# Fitting a minibinder to an XRE family regulator

How does a small helical protein hold a surface that mixes oily side chains with lysine, arginine and exposed backbone? Nonpolar groups need covering, while any polar group buried beside them needs a partner to replace the water it loses. That is the problem posed by this site on a bacterial XRE family transcriptional regulator.

Target sequence: MSVSYKKLWIHLIEKNMKRTDLIKLTGITSNTLANMGKDEYISMKNLERICKAMNLTPSDILEFVED

Starting binder, 94 residues: SEEEIELSEETKKLIKETIEELLEKIDEEKAKKLVDIAVDDFVFVAEEAKKEKGEEGEIEDGRSILKILAEYFGLDEELVEKKIDKIIEAIKKQ

Predicted starting complex, target first:
């Protein structure tokens, strides 16, 4: 079982947004963004920051996938 | 140190040109925006990997935004992997 943030990346692509735009928009760190790009787990607090800034639900951002 | 954290302008240009070749079949106006997005992502990932543990982080990263774009627009997976390999090699040689 692992996490995928593909849904979020597709959402950004559809809005013509760079992934690095998330840093200023949501307040997550560059290190957090890099870890998300590697499909690593993030804190619930960072998930909250993204949800609030992007007006998205957790299910819009991530899904758990079978290895 | 002898290794730069920031990518050179020459390396960024090669990345941009390689992505432009990959996206040439997409509408020109949309392709320009997608090239900017993908170039920014490669530069970000490469520079962050150099900050952490040097070049090893760059080699492990197989989940670039370019692969997601390729899947989204139905691009040839084999060609996409070839272009990504070219970009990673250029970053390593810098």
């Amino acid at each position: 079982m692992s996490v995928s943030y593909k849904k979020l990346w597709i959402h950004l692509i559809e809005k013509n947004m760079k992934r690095t735009d998330l840093i200023k928009l949501t307040g997550i760190t560059s290190n957090t963004l890099a870890n998300m790009g590697k499909d690593e787990y993030i804190s619930m607090k960072n998930l909250e920051r993204i949800c609030k800034a992007m007006n998205l639900t957790p299910s819009d951002i991530l899904e758990f996938v079978e290895d | 140190s002898e290794e730069e954290i920031e990518l050179s302008e020459e390396t960024k240009k090669l990345i941009k040109e390689t992505i432009e070749e990959l996206l040439e079949k997409i509408d020109e106006e949309k392709a320009k925006k997608l090239v900017d997005i993908a170039v920014d992502d490669f530069v970000f990932v490469a520079e962050e990997a150099k900050k952490e543990k040097g070049e090893e982080g760059e080699i492990e990263d197989g989940r670039s935004i370019l692969k997601i774009l390729a899947e989204y627009f139905g691009l040839d997976e084999e060609l996409v992997e070839k272009k990504i390999d070219k970009i990673i090699e250029a970053i390593k040689k810098q």

Nothing here is measured in a lab: all structures are predicted, and each outcome reflects a computed judgment of the interface.

The binder starts with two helices against the target. On helix 2, its I37 covers target N16, M17 and K18, its D41 pairs with target R19, and its F44 rests on target T20, S30, L33 and A34. On helix 3, its I68, L69 and Y72 meet target W9, I13 and I10, respectively. Every replacement below is in the binder, and each trial is made from the running best, initially this design.

## Trial 1: V45→P, E48→S, D61→Y

Q: What do V45→P and E48→S in helix 2 do alongside D61→Y in helix 3?

A: The variant scores far below the running best. Binder V45 grazes target R19, E48 hydrogen-bonds to target S30, and D61 has no lasting partner. The variant cannot be placed reliably, so its contacts are unknown. Proline disrupts helical hydrogen bonding, making it a plausible but unisolated cause.

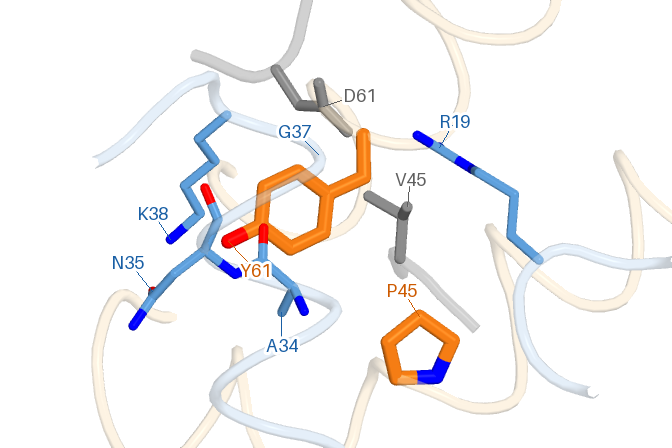
D61→Y and V45→P are overlaid on the earlier pose near target R19, A34 and G37, with old side chains gray, new ones orange and target residues blue. These views use one predicted model apiece and draw its polar contacts as dashes; some don't hold up in repeat predictions, and the text doesn't count them.

## Trial 2: L34→I, V45→Q, Y72→N

Q: How does the binder fare with L34→I, V45→Q and Y72→N?

A: It underperforms in silico. Binder Y72 lies against target I10 and hydrogen-bonds to E14, whereas the shorter asparagine reaches neither, probably the main cost. Binder position 34 loses a faint touch on target I13, and Q45 only brushes target R19, as valine does.

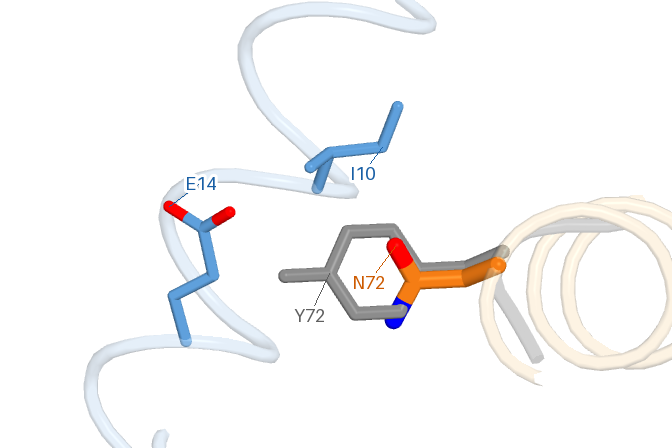
Y72→N is shown beside target I10 and E14.

## Trial 3: T18→I, L69→F

Q: What follows from T18→I in helix 1 and L69→F in helix 3?

A: Predicted binding is much worse. Binder position 18 stays off the interface, and F69 meets target I13 just as leucine does. However, binder I65 loses I13, and binder R63 loses its hydrogen bond to the backbone of target K38. The bulkier ring may displace its neighbors.

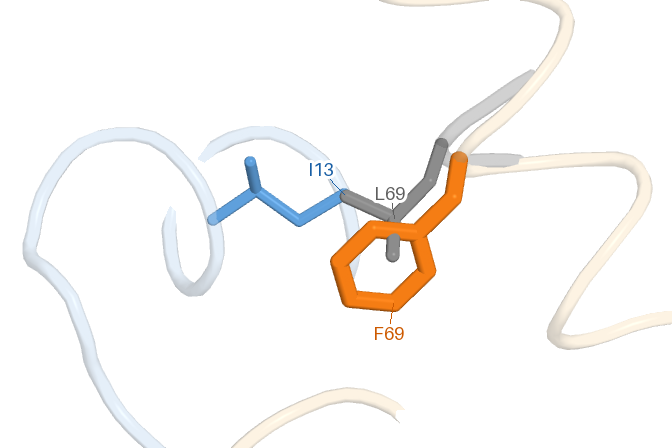
L69→F is shown against target I13.

## Trial 4: T11→V, I68→T, F73→Y

Q: Where do T11→V, I68→T and F73→Y leave the design?

A: They leave it far below the running best in silico. Binder I68 rests on target W9, while the smaller threonine only skims W9 and nearby residues. Binder Y73 newly grazes target I13, and position 11 touches nothing. The salt bridge from binder D41 to target R19 also disappears. No single replacement can be blamed.

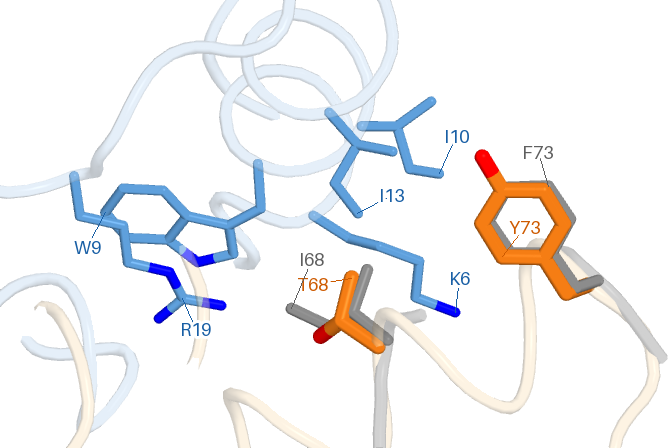
I68→T and F73→Y appear with target W9, I10, I13 and R19.

## Trial 5: E71→D, Y72→F

Q: What happens when E71→D and Y72→F trim two neighbors in helix 3?

A: The pair scores below the running best. Binder E71 forms a salt bridge with target K6, which aspartate, one carbon shorter, hardly reaches. Binder F72 still covers target I10 but lacks the hydroxyl that bonds to E14. Either lost polar link could matter.

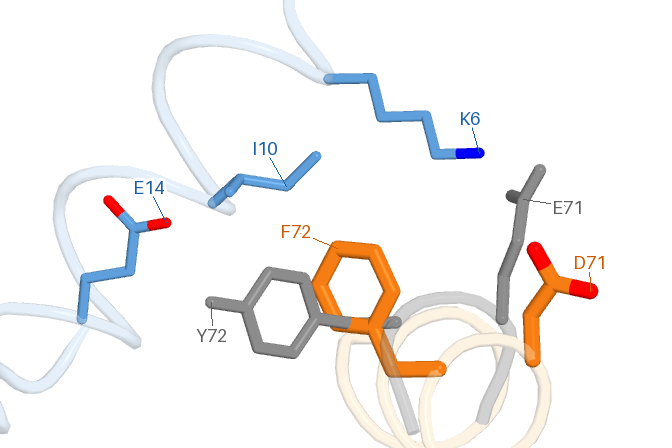
E71→D and Y72→F are shown with target K6, I10 and E14.

## Trial 6: K33→N, S64→D

Q: How do K33→N in helix 2 and S64→D in helix 3 compare with the running best?

A: The variant is predicted to bind worse. Binder position 33 keeps touching target N16, and position 64 trades a glancing contact with target R19 for one with G37. Binder R63 loses its bond to the target K38 backbone, but these small changes offer no clear explanation.

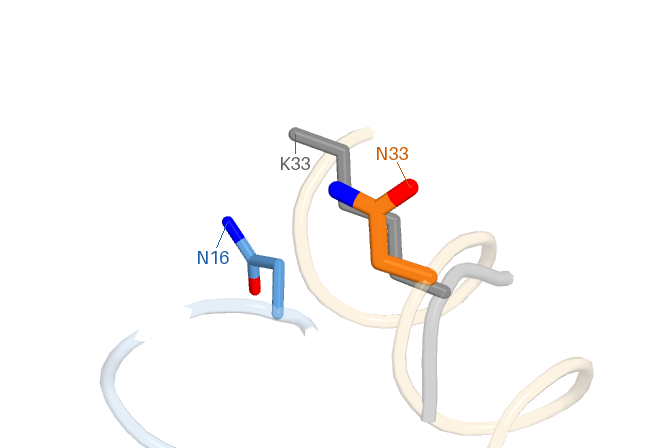
K33→N is shown next to target N16.

## Trial 7: L69→F, Y72→R

Q: What comes of pairing L69→F with Y72→R?

A: This combination underperforms in silico. Binder R72 makes a salt bridge with target E14 but gives up tyrosine's contact with I10. Binder F69 stays on target I13, and the I65 and R63 contacts lost in trial 3 vanish again. The new charge pair apparently cannot offset the losses.

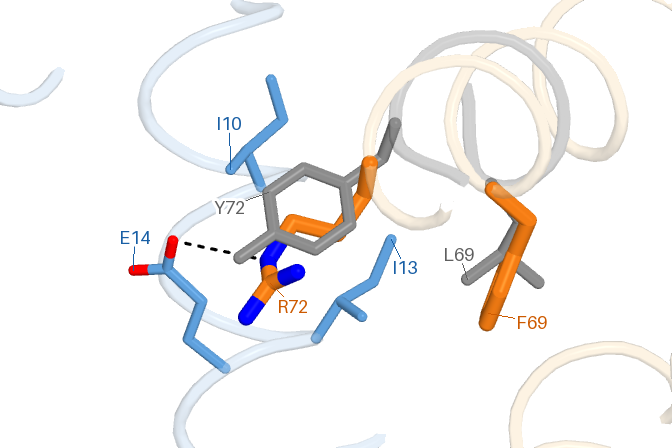
Y72→R and L69→F appear with target I10, I13 and E14.

## Trial 8: I37→V, E52→L

Q: What is the effect of I37→V and E52→L, both in helix 2?

A: The design scores far below the running best, and no trustworthy complex emerges. Binder I37 spans the target loop at N16, M17 and K18, and valine offers less surface. Binder E52 pairs with target K38, which leucine cannot do. Either change might undermine the fit.

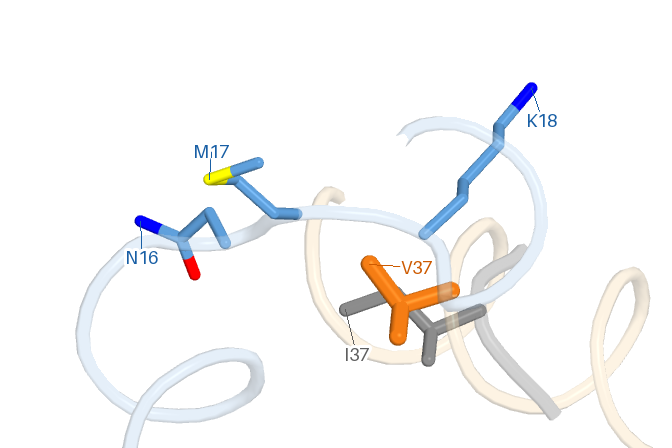
I37→V is shown at target N16, M17 and K18.

## Trial 9: K30→R, V45→M

Q: What do K30→R and V45→M bring to helix 2?

A: The variant outperforms the running best in silico, and both replacements carry forward. Binder K30 has no steady partner, but arginine, with its several donors, hydrogen-bonds to target N16 and the backbone of I13. Where binder V45 only grazes target R19, the longer, flexible methionine settles against target G37. Added reach plausibly helps at both positions, though their shares are unknown.

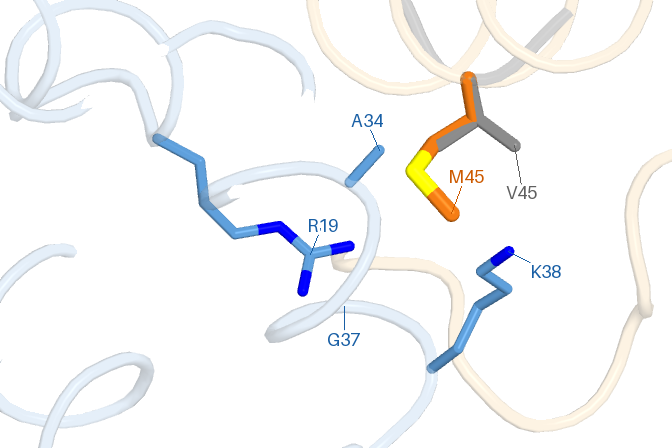
V45→M is shown among target R19, A34, G37 and K38.

## Trial 10: I5→G, D61→Q, I68→T

Q: What results from I5→G in a loop, with D61→Q and I68→T in helix 3?

A: Predicted binding is better, and the variant becomes the running best with all three. Unlike the unengaged aspartate, binder Q61 lies against target G37 and hydrogen-bonds to its backbone, a job suited to an amide. Binder position 68 moves from target W9 and I13 to I10, while position 5 stays clear of the target. Since I68→T also appears in trial 4, its value may depend on context, or it may simply be tolerated.

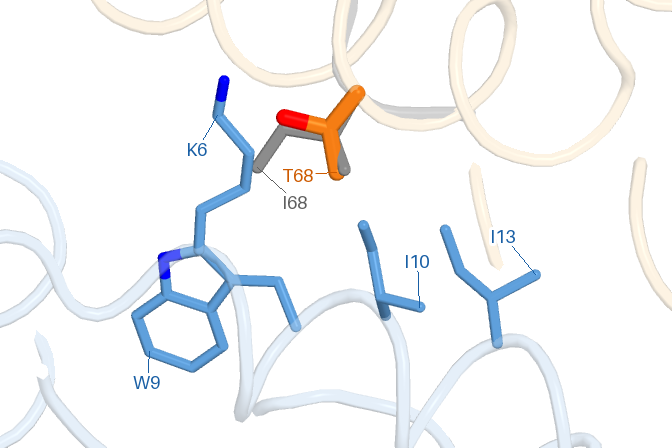
I68→T is shown with target K6, W9, I10 and I13.

## Trial 11: R30→E, D41→E, E52→D

Q: How does helix 2 respond to R30→E, D41→E and E52→D?

A: The design underperforms badly in silico. Binder E30 loses both of arginine's hydrogen bonds, and the shorter D52 no longer reaches target K38. Binder E41 bonds to target T20 and the R19 backbone but lacks aspartate's salt bridge with R19. The binder shifts, pulling its F44 off target S30 and L33.

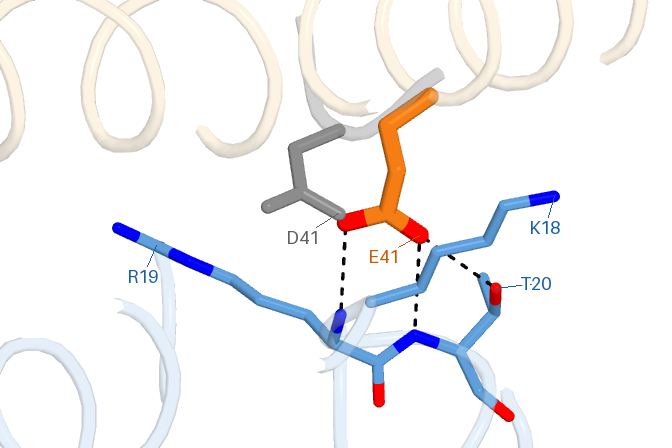
D41→E is shown beside target K18, R19 and T20.

## Trial 12: I37→M, Y72→F

Q: What happens with I37→M in helix 2 and Y72→F in helix 3?

A: Binding is predicted to be far worse. Both keep their partners, target N16, M17 and K18 for M37 and target I10, I13 and E14 for F72, so their own contacts do not explain the drop. Elsewhere, binder R30 loses target N16 and binder D41 loses its salt bridge, hinting at altered seating.

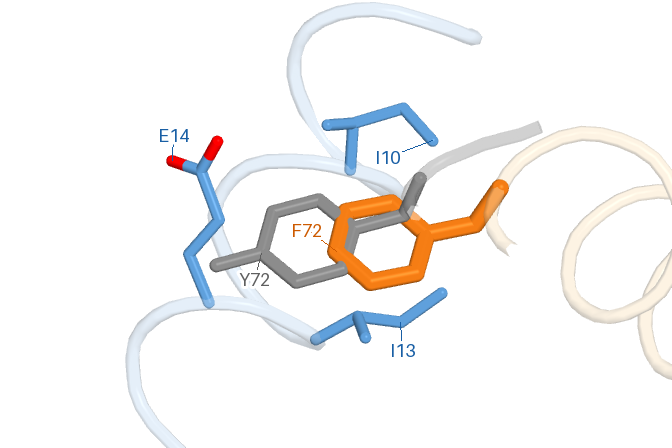
Y72→F is shown against target I10, I13 and E14.

## Trial 13: F44→H, I65→R

Q: Where do F44→H in helix 2 and I65→R in helix 3 lead?

A: The variant scores far below the running best and has no dependable modelled placement. Binder F44 covers target T20, S30 and L33, a patch that may suit polar histidine poorly. Binder I65 sits just within reach of target R19, so arginine there could bring like charges together.

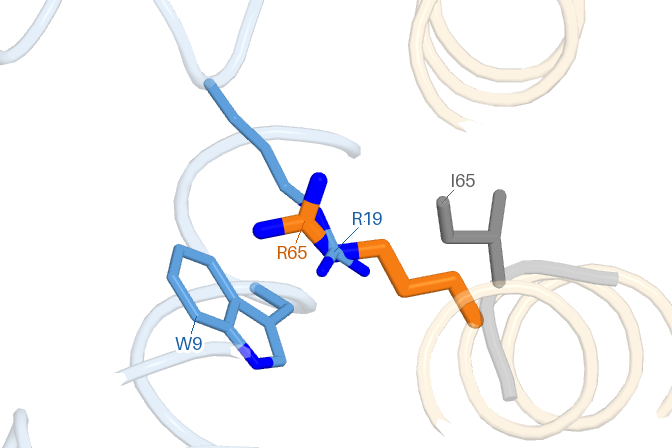
I65→R is overlaid on the earlier pose near target W9 and R19.

## Trial 14: L23→G, R30→K

Q: What do L23→G in helix 1 and R30→K in helix 2 do?

A: Together they underperform by a wide margin in silico. Lysine keeps the charge at binder position 30 but loses the bonds to target I13 and N16, suggesting that arginine's shape matters. Binder position 23 contacts no target residue, though glycine could loosen the binder's own fold.

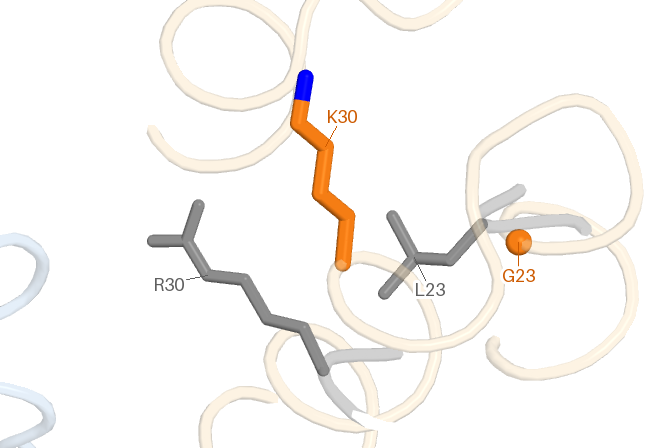
R30→K and L23→G are shown with the old binder laid onto the new pose and no target residue near enough to draw.

## Trial 15: D41→R, Q61→E

Q: What follows when D41→R and Q61→E change charges on helices 2 and 3?

A: Predicted binding is much worse, with no reliable pose to inspect. Binder D41 pairs with target R19, which arginine would probably repel. Binder Q61 bonds to the target G37 backbone, and glutamate cannot donate a hydrogen bond as the amide can.

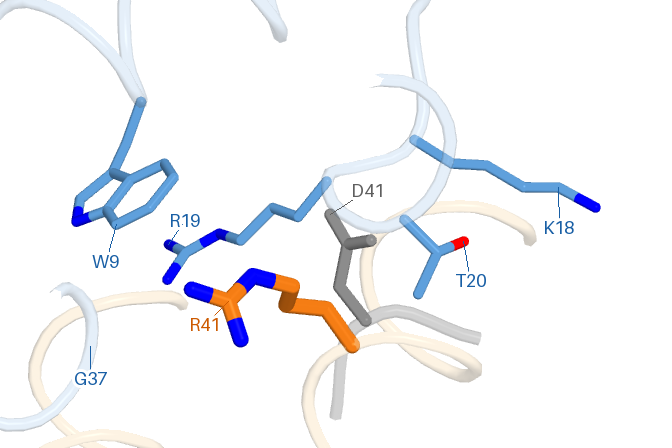
D41→R is overlaid on the earlier pose near target K18, R19 and T20.

## Trial 16: D41→E, K53→G

Q: How does the binder fare with D41→E and K53→G in helix 2?

A: It scores far below the running best. Glycine removes binder K53's contact with target K38. As in trial 11, binder E41 bonds to target T20, the R19 salt bridge is lost and the pose shifts. The repetition suggests that glutamate is too long here, although it is never tested alone.

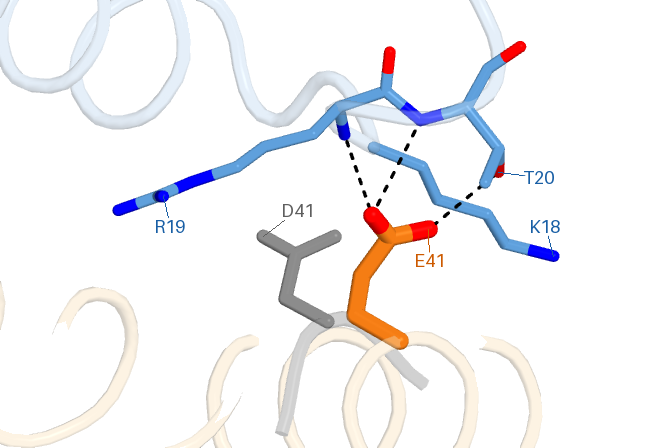
D41→E appears with target K18, R19 and T20.

## What the predictions favor

The overall best is the trial 10 design, carrying I5→G, K30→R, V45→M, D61→Q and I68→T. It is predicted to bind far better than the start, with a confidently modelled interface.

Final sequence: SEEEGELSEETKKLIKETIEELLEKIDEERAKKLVDIAVDDFVFMAEEAKKEKGEEGEIEQGRSILKTLAEYFGLDEELVEKKIDKIIEAIKKQ

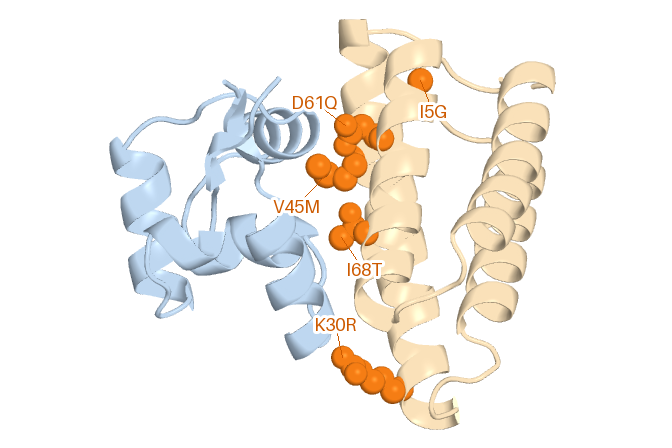
The whole final complex shows the target in pale blue, the binder in pale orange and the changed side chains as orange spheres.

Because replacements always come in groups, preferences at single positions are inferences. The predictions favor nonpolar cover from binder I37 over the target's N16 to K18 loop, F44 and M45 around target L33, L69 on target I13, and Y72 across target I10, I13 and E14.

They also favor polar side chains of the right reach: a short aspartate at binder 41 for target R19, and glutamates at 52 and 71 for target K38 and K6. Arginine at binder 30 and glutamine at 61 bond to the target backbone at I13 and G37.

Best avoided, on this computed evidence, are proline or glycine within the helices, positive charge facing target R19, extra bulk at binder 69, and loss of the tyrosine at 72. Even replacements that preserve charge deserve caution, since this target appears to select for length and shape as well.